The starting design is a helical minibinder of 69 residues, modelled against a DUF4864 domain-containing protein from Hyphomicrobiales.

Target: MKPAALLVALLIAATPAMGWAEPSNADKDAFKALVQGQLQAFRQDDAMAAYGRAAPGIQRMFPSPDVFMNMVRQAYPPVYRSGSVAFGEVVEGPAGPMEKVYLTAADGSNWIALYSFEKQADGSWKISGCQLLKDTAPTI

Starting design: SDELEEYVFRVEEFLAEELAALSDLSEAEVYEKKDEIYEKVKERLGDPFDPDQIFKMILFMYKALKAAQ

Predicted structure:
């Protein structure tokens, strides 16, 4: 499984060299805006806006806004229909900056979404990956 | 943190291995392996990962790779 394994690795691990620069406060604001904007686009079923925030590696794997949206709807329900959203710290990951985002799903369950970001040639940022973890902290 | 980076690496390795094993199967045969994949998620990845979410990511990546062939 040669091409498939490489594409999966790129979606999660991303390119290492761009992530070694310390993120500025402006970069952290950009990450928050990217995630907030994409979550809002999912809530509005705005496939173009959600897809446009995804980095090229994601777009190559899911080659249209509708294919991407269907994948998110089915595999990422807490992201597709998020309730409350809280932003954790930005950390340096192995392939670039990452951010923990605490989500409440529509059914009240709690999740941590690990977002990764990729800097584009024009200096802007895109979402290069998202891994969901169940958050087992009490929810009174 | 070191723990969160480890979670990302473990899931990445798991997804790559499962997609390799599924690459020659039909979509129906992939669905037939759902319970097996759930059990692998529980055994190899563990508690912070949701087996249904991981299976659906595998399924959609499988579909995307088949459509590109």
């Amino acid at each position: 499984m040669k091409p498939a394994a490489l594409l999966v690795a790129l979606l999660i691990a991303a390119t290492p060299a761009m992530g070694w620069a310390e993120p500025s406060n402006a970069d952290k604001d950009a990450f928050k805006a990217l995630v907030q904007g994409q979550l809002q686009a999912f809530r509005q079923d705005d496939a173009m806006a959600a897809y446009g925030r995804a980095a090229p590696g994601i777009q190559r794997m899911f080659p249209s806004p509708d294919v991407f949206m269907n994948m998110v709807r089915q595999a990422y329900p807490p992201v597709y229909r998020s309730g409350s959203v809280a932003f954790g710290e930005v950390v340096e990951g192995p392939a670039g900056p990452m951010e923990k985002v605490y989500l409440t799903a529509a059914d009240g369950s709690n999740w941590i979404a690990l977002y990764s970001f990729e800097k584009q040639a024009d200096g802007s940022w895109k979402i290069s990956g998202c891994q969901l973890l169940k958050d087992t902290a009490p929810t009174i | 943190s070191d723990e969160l980076e480890e979670y990302v690496f473990r899931v990445e390795e798991f997804l790559a291995e499962e997609l390799a094993a599924l690459s020659d199967l039909s979509e129906a045969e992939v669905y037939e392996k759902k319970d097996e994949i759930y059990e692998k998620v529980k055994e190899r990845l563990g508690d912070p990962f949701d087996p249904d979410q991981i299976f659906k990511m595998i399924l959609f990546m499988y579909k995307a790779l088949k459509a590109a062939q």

The binder's first helix lies across target Met98, Leu114 and Gln131, and a loop runs alongside target Leu133 and Lys134. Its third helix rests on the target's surface from Asn70 to Tyr76.

Every structure and outcome here comes from computed models of the complex, not from measurements. Each variant mutates the incumbent, the best binder so far, and its mutations carry forward only if it takes that place.

## Variant 1

Problem: Binder Leu19 touches target Val8, and binder Lys56 touches target Ala75. What happens with methionine in place of Leu19 and arginine in place of Lys56?

Solution: The pair is expected to hurt. Arginine adds target Gln74, but methionine finds no lasting partner and binder Met57 leaves target Ala75. The losses may outweigh the gain.

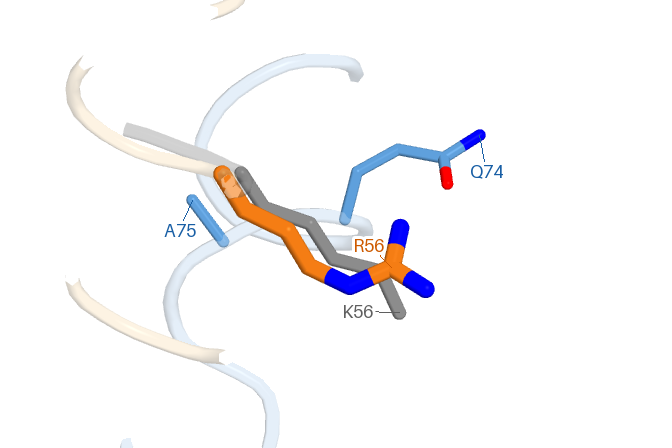
Arginine (orange) in place of Lys56 (gray), with target Gln74 and Ala75 (blue). Each close-up shows one of several predicted models, with close polar atoms joined by dashes; the text goes by what most predictions agree on, which may be fewer bonds.

## Variant 2

Problem: Binder Met61 meets target Val8, while binder Ala64 meets target Met61. How do leucine in place of Met61 and tryptophan in place of Ala64 fare?

Solution: This is a far poorer predicted binder. It cannot be placed reliably on the target, so crowding by tryptophan is only a guess.

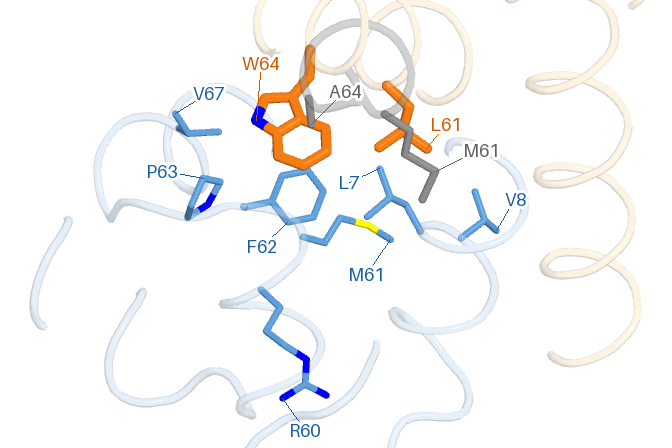
Tryptophan at 64 and leucine at 61, with target Val8, Met61 and Phe62.

## Variant 3

Problem: Binder Pro48 and Phe49 lean on target Leu133, and the ring also reaches target Gln131. What about leucine in place of Pro48 and valine in place of Phe49?

Solution: They are predicted to destabilize the complex greatly. Leucine preserves proline's contacts, including a backbone hydrogen bond to target Lys134, but valine only grazes target Leu133. Losing the broad aromatic surface is the likelier cause.

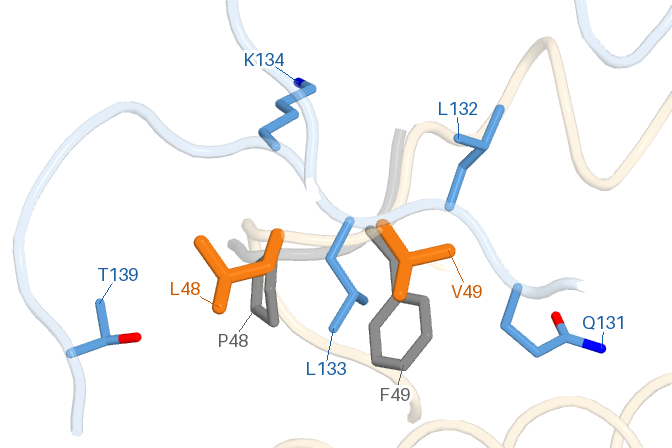
Leucine at 48 and valine at 49, with target Gln131, Leu133 and Lys134.

## Variant 4

Problem: Consider tryptophan in place of Phe9, glycine in place of Ala16 and valine in place of Ala20. Ala16 brushes target Val8, and the others lack steady partners. What follows?

Solution: The trio is predicted to be harmful. Tryptophan reaches target Pro94, but binder Met57 loses target Ala75, and flexible glycine may loosen the helix.

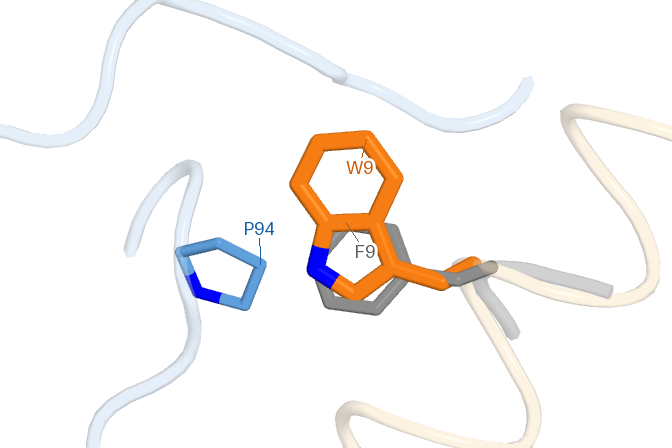
Tryptophan in place of Phe9, with target Pro94.

## Variant 5

Problem: How does the design respond to tyrosine in place of the unengaged Phe9 and leucine in place of Ala64, which touches target Met61?

Solution: It becomes a poorer predicted binder. Tyrosine gains target Pro94 and leucine meets target Phe62, so the contacts do not explain the decline.

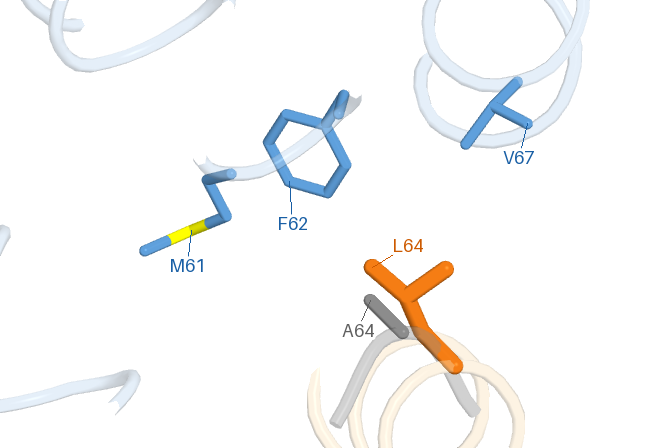
Leucine in place of Ala64, with target Met61, Phe62 and Val67.

## Variant 6

Problem: Binder Phe60 covers target Asn70, Met71 and Gln74, while binder Ala68 has no regular partner. What do glutamate in place of Phe60 and glutamine in place of Ala68 do?

Solution: They are expected to help, and this variant becomes the incumbent. Glutamate hydrogen-bonds to target Asn70, and glutamine to the backbone of target Arg60 and Met61. Both plausibly satisfy polar groups that the old side chains cannot, though neither is tested alone.

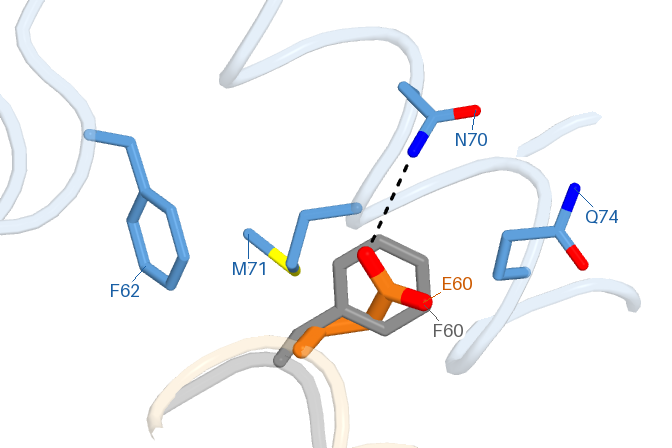
Glutamate in place of Phe60, with target Asn70, Met71 and Gln74.

## Variant 7

Problem: Binder Phe49 rests on target Leu133, and binder Met57 nestles among target Phe62, Met71, Ala75 and Tyr76. What comes of glycine in place of Phe49 and phenylalanine in place of Met57?

Solution: The result is a much poorer predicted binder, with no trustworthy docked arrangement. Stripping the loop's aromatic side chain may contribute.

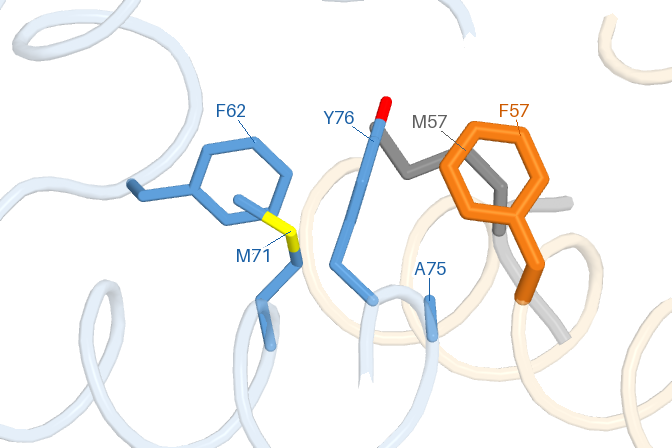
Phenylalanine in place of Met57, overlaid on the incumbent's pose, with target Phe62, Met71 and Tyr76.

## Variant 8

Problem: At those same contacts, what about asparagine in place of Phe49 and isoleucine in place of Met57?

Solution: These are expected to hurt badly. The binder shifts, asparagine scarcely reaches target Leu133, and isoleucine keeps only target Tyr76. A small polar group probably substitutes poorly for a ring against leucine.

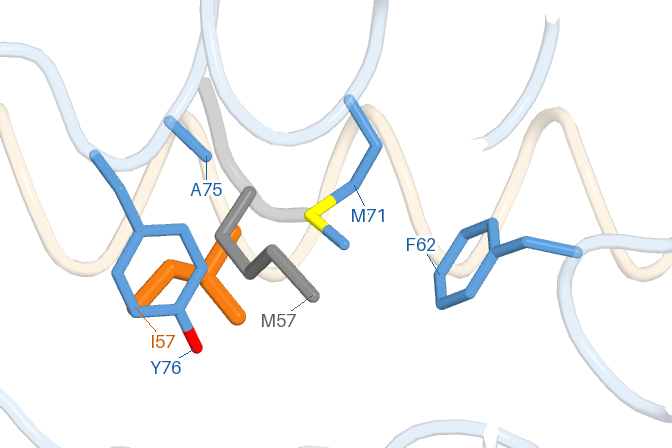
Isoleucine in place of Met57, with target Phe62, Met71 and Tyr76.

## Variant 9

Problem: Binder Leu4 contacts target Lys100 and Leu114, and binder Leu65 contacts target Met61. How do arginine in place of Leu4 and valine in place of Leu65 compare?

Solution: They are predicted to be very harmful. Arginine loses target Leu114 and brings its positive charge near target Lys100, suggesting repulsion. Valine moves to target Ala4 and Leu7.

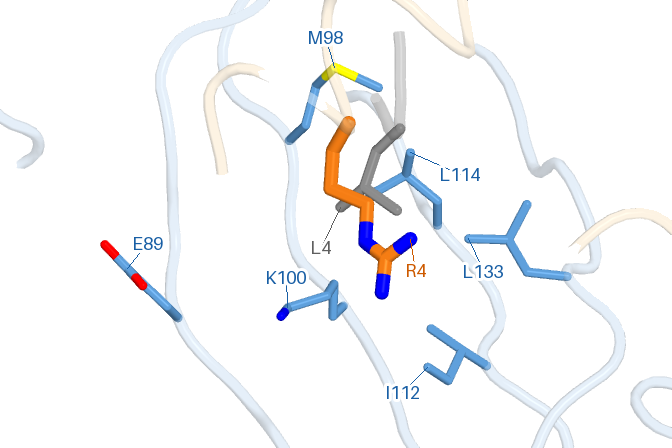
Arginine in place of Leu4, with target Lys100 and Leu114.

## Variant 10

Problem: Binder Ala64 and Leu65 now touch target Phe62 and Met61, respectively. What happens with glycine in place of Ala64 and histidine in place of Leu65?

Solution: The pair is predicted to destabilize the complex severely. Both contacts fade, as does binder Gln68's hydrogen bond to target Met61. This helix end probably benefits from rigidity and nonpolar packing.

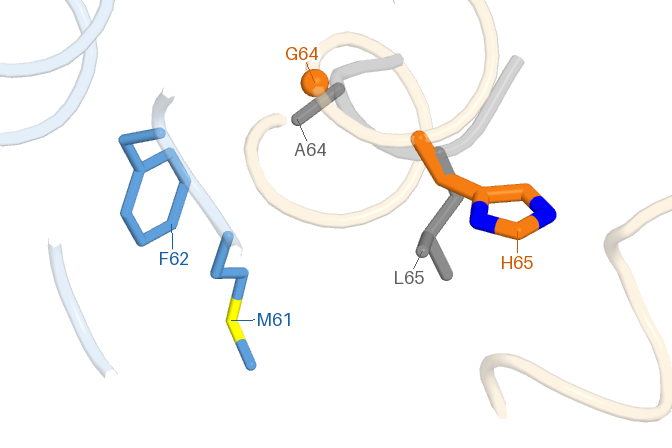
Glycine at 64 and histidine at 65, with target Met61 and Phe62.

## Variant 11

Problem: Binder Ser1 touches target Val91. Binder Gln53 touches target Leu132 and hydrogen-bonds to the backbone of target Ala75. What about leucine in place of Ser1 and tryptophan in place of Gln53?

Solution: This is a far poorer predicted binder. Leucine merely skims target Met98. Tryptophan spreads over target Tyr76, Gln131 and Leu132, which may not repay the missing hydrogen bond.

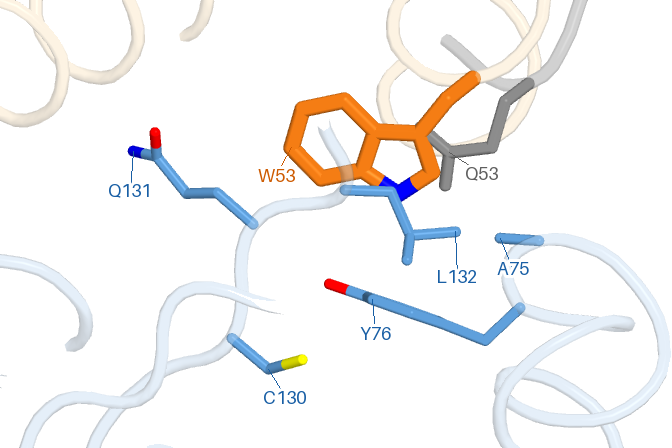
Tryptophan in place of Gln53, with target Ala75, Tyr76 and Leu132.

## Variant 12

Problem: Binder Gln53, Lys56 and Met57 all contact target Ala75. What follows from methionine in place of Gln53, arginine in place of Lys56 and tryptophan in place of Met57?

Solution: Together they are expected to hurt greatly. Arginine bonds to the backbone of target Gln74, but binder positions 53, 60 and 68 lose hydrogen bonds. The added bulk may unseat the helix.

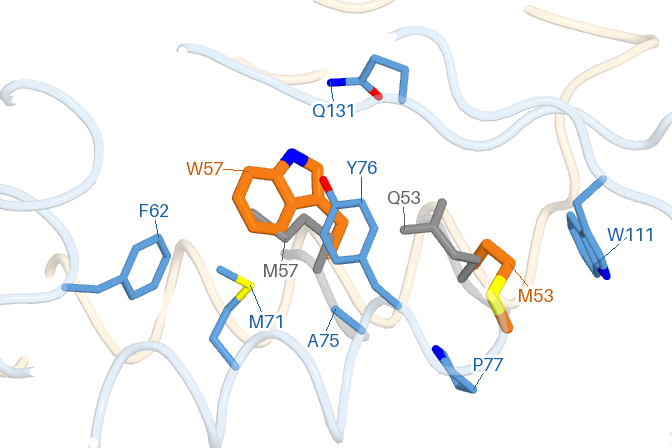
Tryptophan at 57 and methionine at 53, with target Tyr76, Pro77 and Trp111.

## Variant 13

Problem: Take arginine in place of Lys56, isoleucine in place of Met57 and phenylalanine in place of Leu65. The old residues' partners include target Ala75, Tyr76 and Met61, respectively. What is the effect?

Solution: The set is predicted to be harmless but no better, so the incumbent stays. Arginine keeps target Ala75, isoleucine keeps Tyr76, and phenylalanine finds target Pro3, Ala4 and Leu7. This tolerance of isoleucine points to the loss of binder Phe49 as variant 8's trouble.

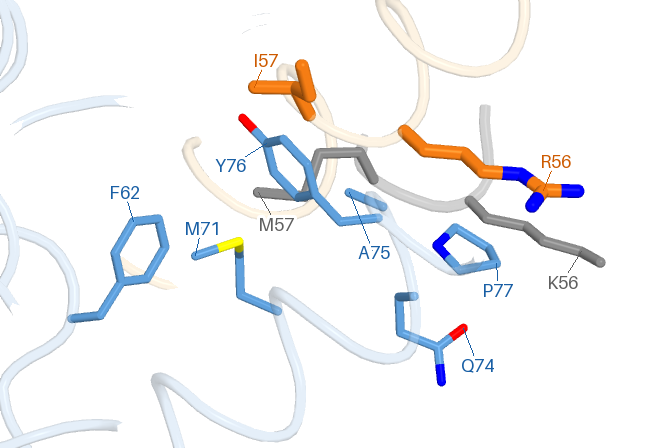
Isoleucine at 57 and arginine at 56, with target Ala75 and Tyr76.

## Variant 14

Problem: Binder Glu5 lies against target Gly93 and Pro94, while binder Met61 grazes target Met61 and Phe62. How do aspartate in place of Glu5 and leucine in place of Met61 fare?

Solution: They are predicted to be harmful. Leucine finds target Leu11, but aspartate hardly reaches target Glu92, Gly93 and Pro94, perhaps because it is too short.

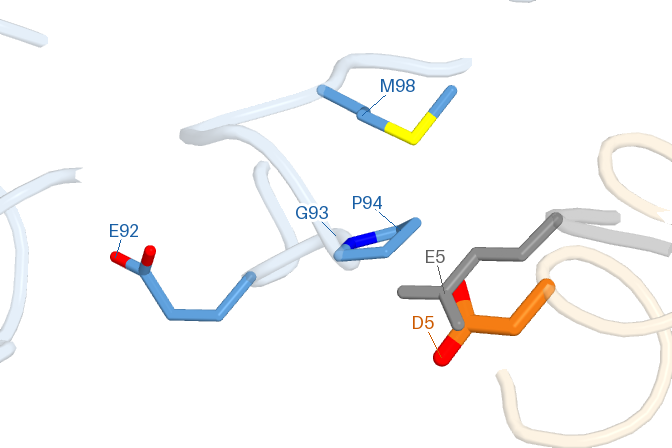
Aspartate in place of Glu5, with target Glu92, Gly93 and Pro94.

## Variant 15

Problem: Binder Glu5 touches target Gly93 and Pro94, and binder Pro48 and Lys56 touch target Leu133 and Ala75, respectively. What about arginine in place of Glu5, lysine in place of Pro48 and asparagine in place of Lys56?

Solution: The combination is predicted to stabilize the complex and becomes the incumbent. Arginine forms a salt bridge with target Glu92, lysine retains the backbone bond to target Lys134, and binder Asp47 adds another. Asparagine stays on target Ala75. Charge pairing is a likely contributor, though it is not isolated.

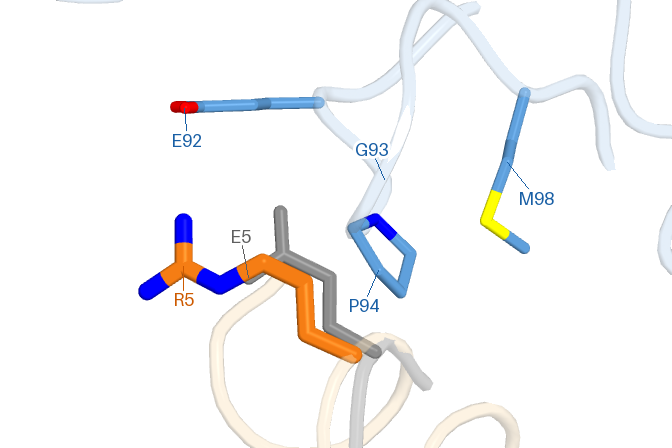
Arginine in place of Glu5, with target Glu92, Gly93 and Pro94.

## Variant 16

Problem: Binder Lys48 bonds to target Lys134, binder Asp50 touches target Trp111 and Lys134, and binder Met61 brushes target Met61 and Phe62. What happens with histidine in place of Lys48, alanine in place of Asp50 and arginine in place of Met61?

Solution: The mutations are expected to hurt severely. No dependable pose emerges, so contacts cannot identify the cause.

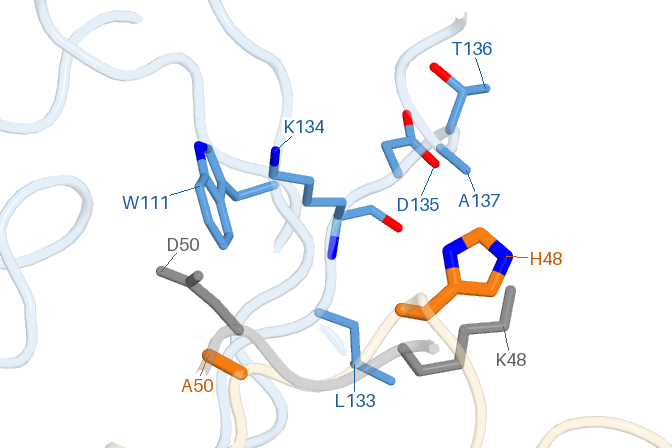
Histidine at 48 and alanine at 50, with target Trp111 and Lys134.

## Variant 17

Problem: Binder Gln53 and Glu60 hydrogen-bond to target Ala75 and Asn70, respectively. How do phenylalanine in place of Gln53 and serine in place of Glu60 compare?

Solution: They make a much poorer predicted binder. Serine bonds to target Gln74 instead, while phenylalanine covers target Tyr76, Gln131 and Leu132. Once more, losing glutamine's bond to the backbone seems costly.

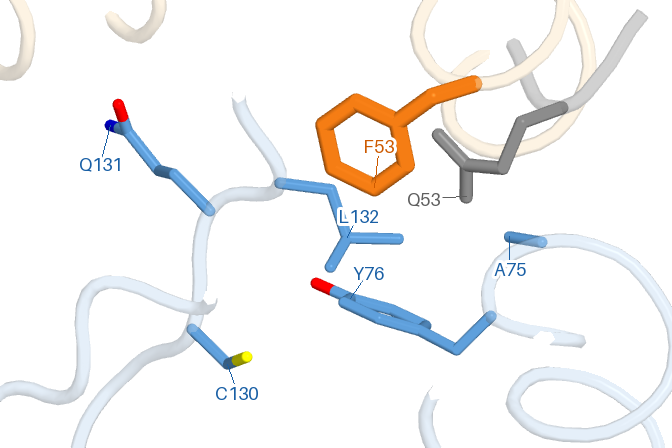
Phenylalanine in place of Gln53, with target Ala75, Tyr76 and Leu132.

## Variant 18

Problem: Binder Tyr7 touches target Leu133, and binder Met57 spans target Phe62, Met71, Ala75 and Tyr76. What comes of leucine in place of Tyr7 and valine in place of Met57?

Solution: The pair is predicted to be helpful, giving a new incumbent. Leucine holds target Leu133, valine keeps only target Tyr76, and binder Glu60 loses its hydrogen bond. These thinner contacts leave the gain unexplained.

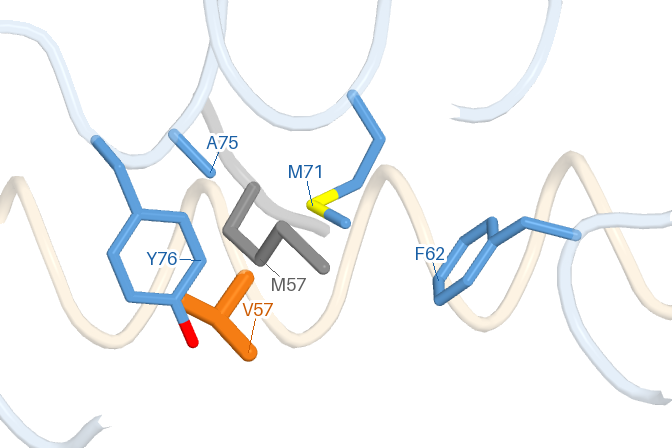
Valine in place of Met57, with target Phe62, Met71 and Tyr76.

## Variant 19

Problem: Binder Phe9 skims target Pro94, while binder Val11 and, faintly, Leu15 touch target Gln131. What about isoleucine in place of Phe9, threonine in place of Val11 and isoleucine in place of Leu15?

Solution: They are expected neither to help nor to hurt, and the incumbent stands. Position 9 settles on target Pro94 and position 15 disengages. Threonine keeps target Gln131, probably because its shape resembles valine's.

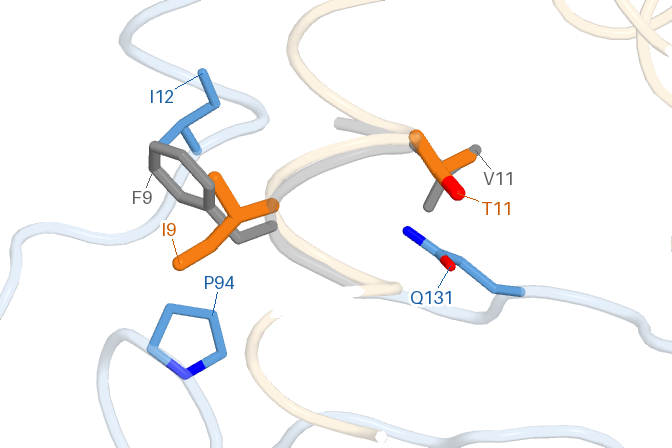
Threonine at 11 and isoleucine at 9, with target Pro94 and Gln131.

## What the target wants

The best design combines variants 6, 15 and 18 and is a far better predicted binder than the start.

Final design: SDELRELVFRVEEFLAEELAALSDLSEAEVYEKKDEIYEKVKERLGDKFDPDQIFNVILEMYKALKAQQ

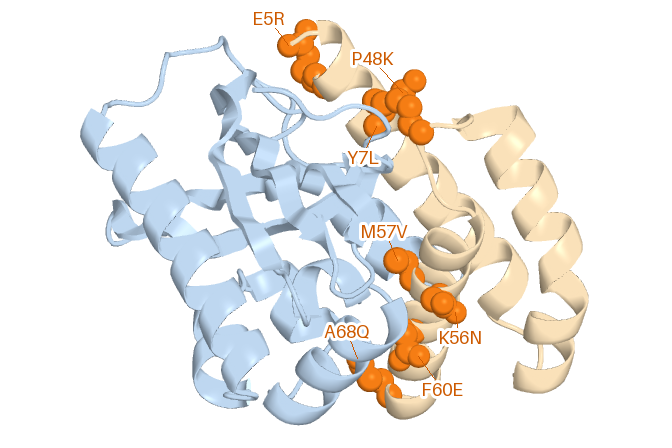
The final complex, with the target pale blue, the binder pale orange and mutated side chains as orange spheres.

On the binder's first helix, the predictions favor nonpolar Leu4, Leu7 and Val8 against target Met98, Leu114 and Leu133, plus a positive charge at 5 facing target Glu92. In the loop, they favor aromatic Phe49 on target Leu133, backbone bonds to target Lys134 and, less certainly, Asp50 beside target Trp111.

On the third helix, they favor Gln53 and Gln68 bonding to the target's backbone, compact Val57 against target Tyr76, polar Glu60 by target Gln74 and small Ala64 by target Phe62.

Because the mutations come in groups, each preference is an inference. The predictions argue against shrinking binder Phe49, replacing Gln53 with a large nonpolar residue, placing positive charge beside target Lys100, and putting glycine in these helices.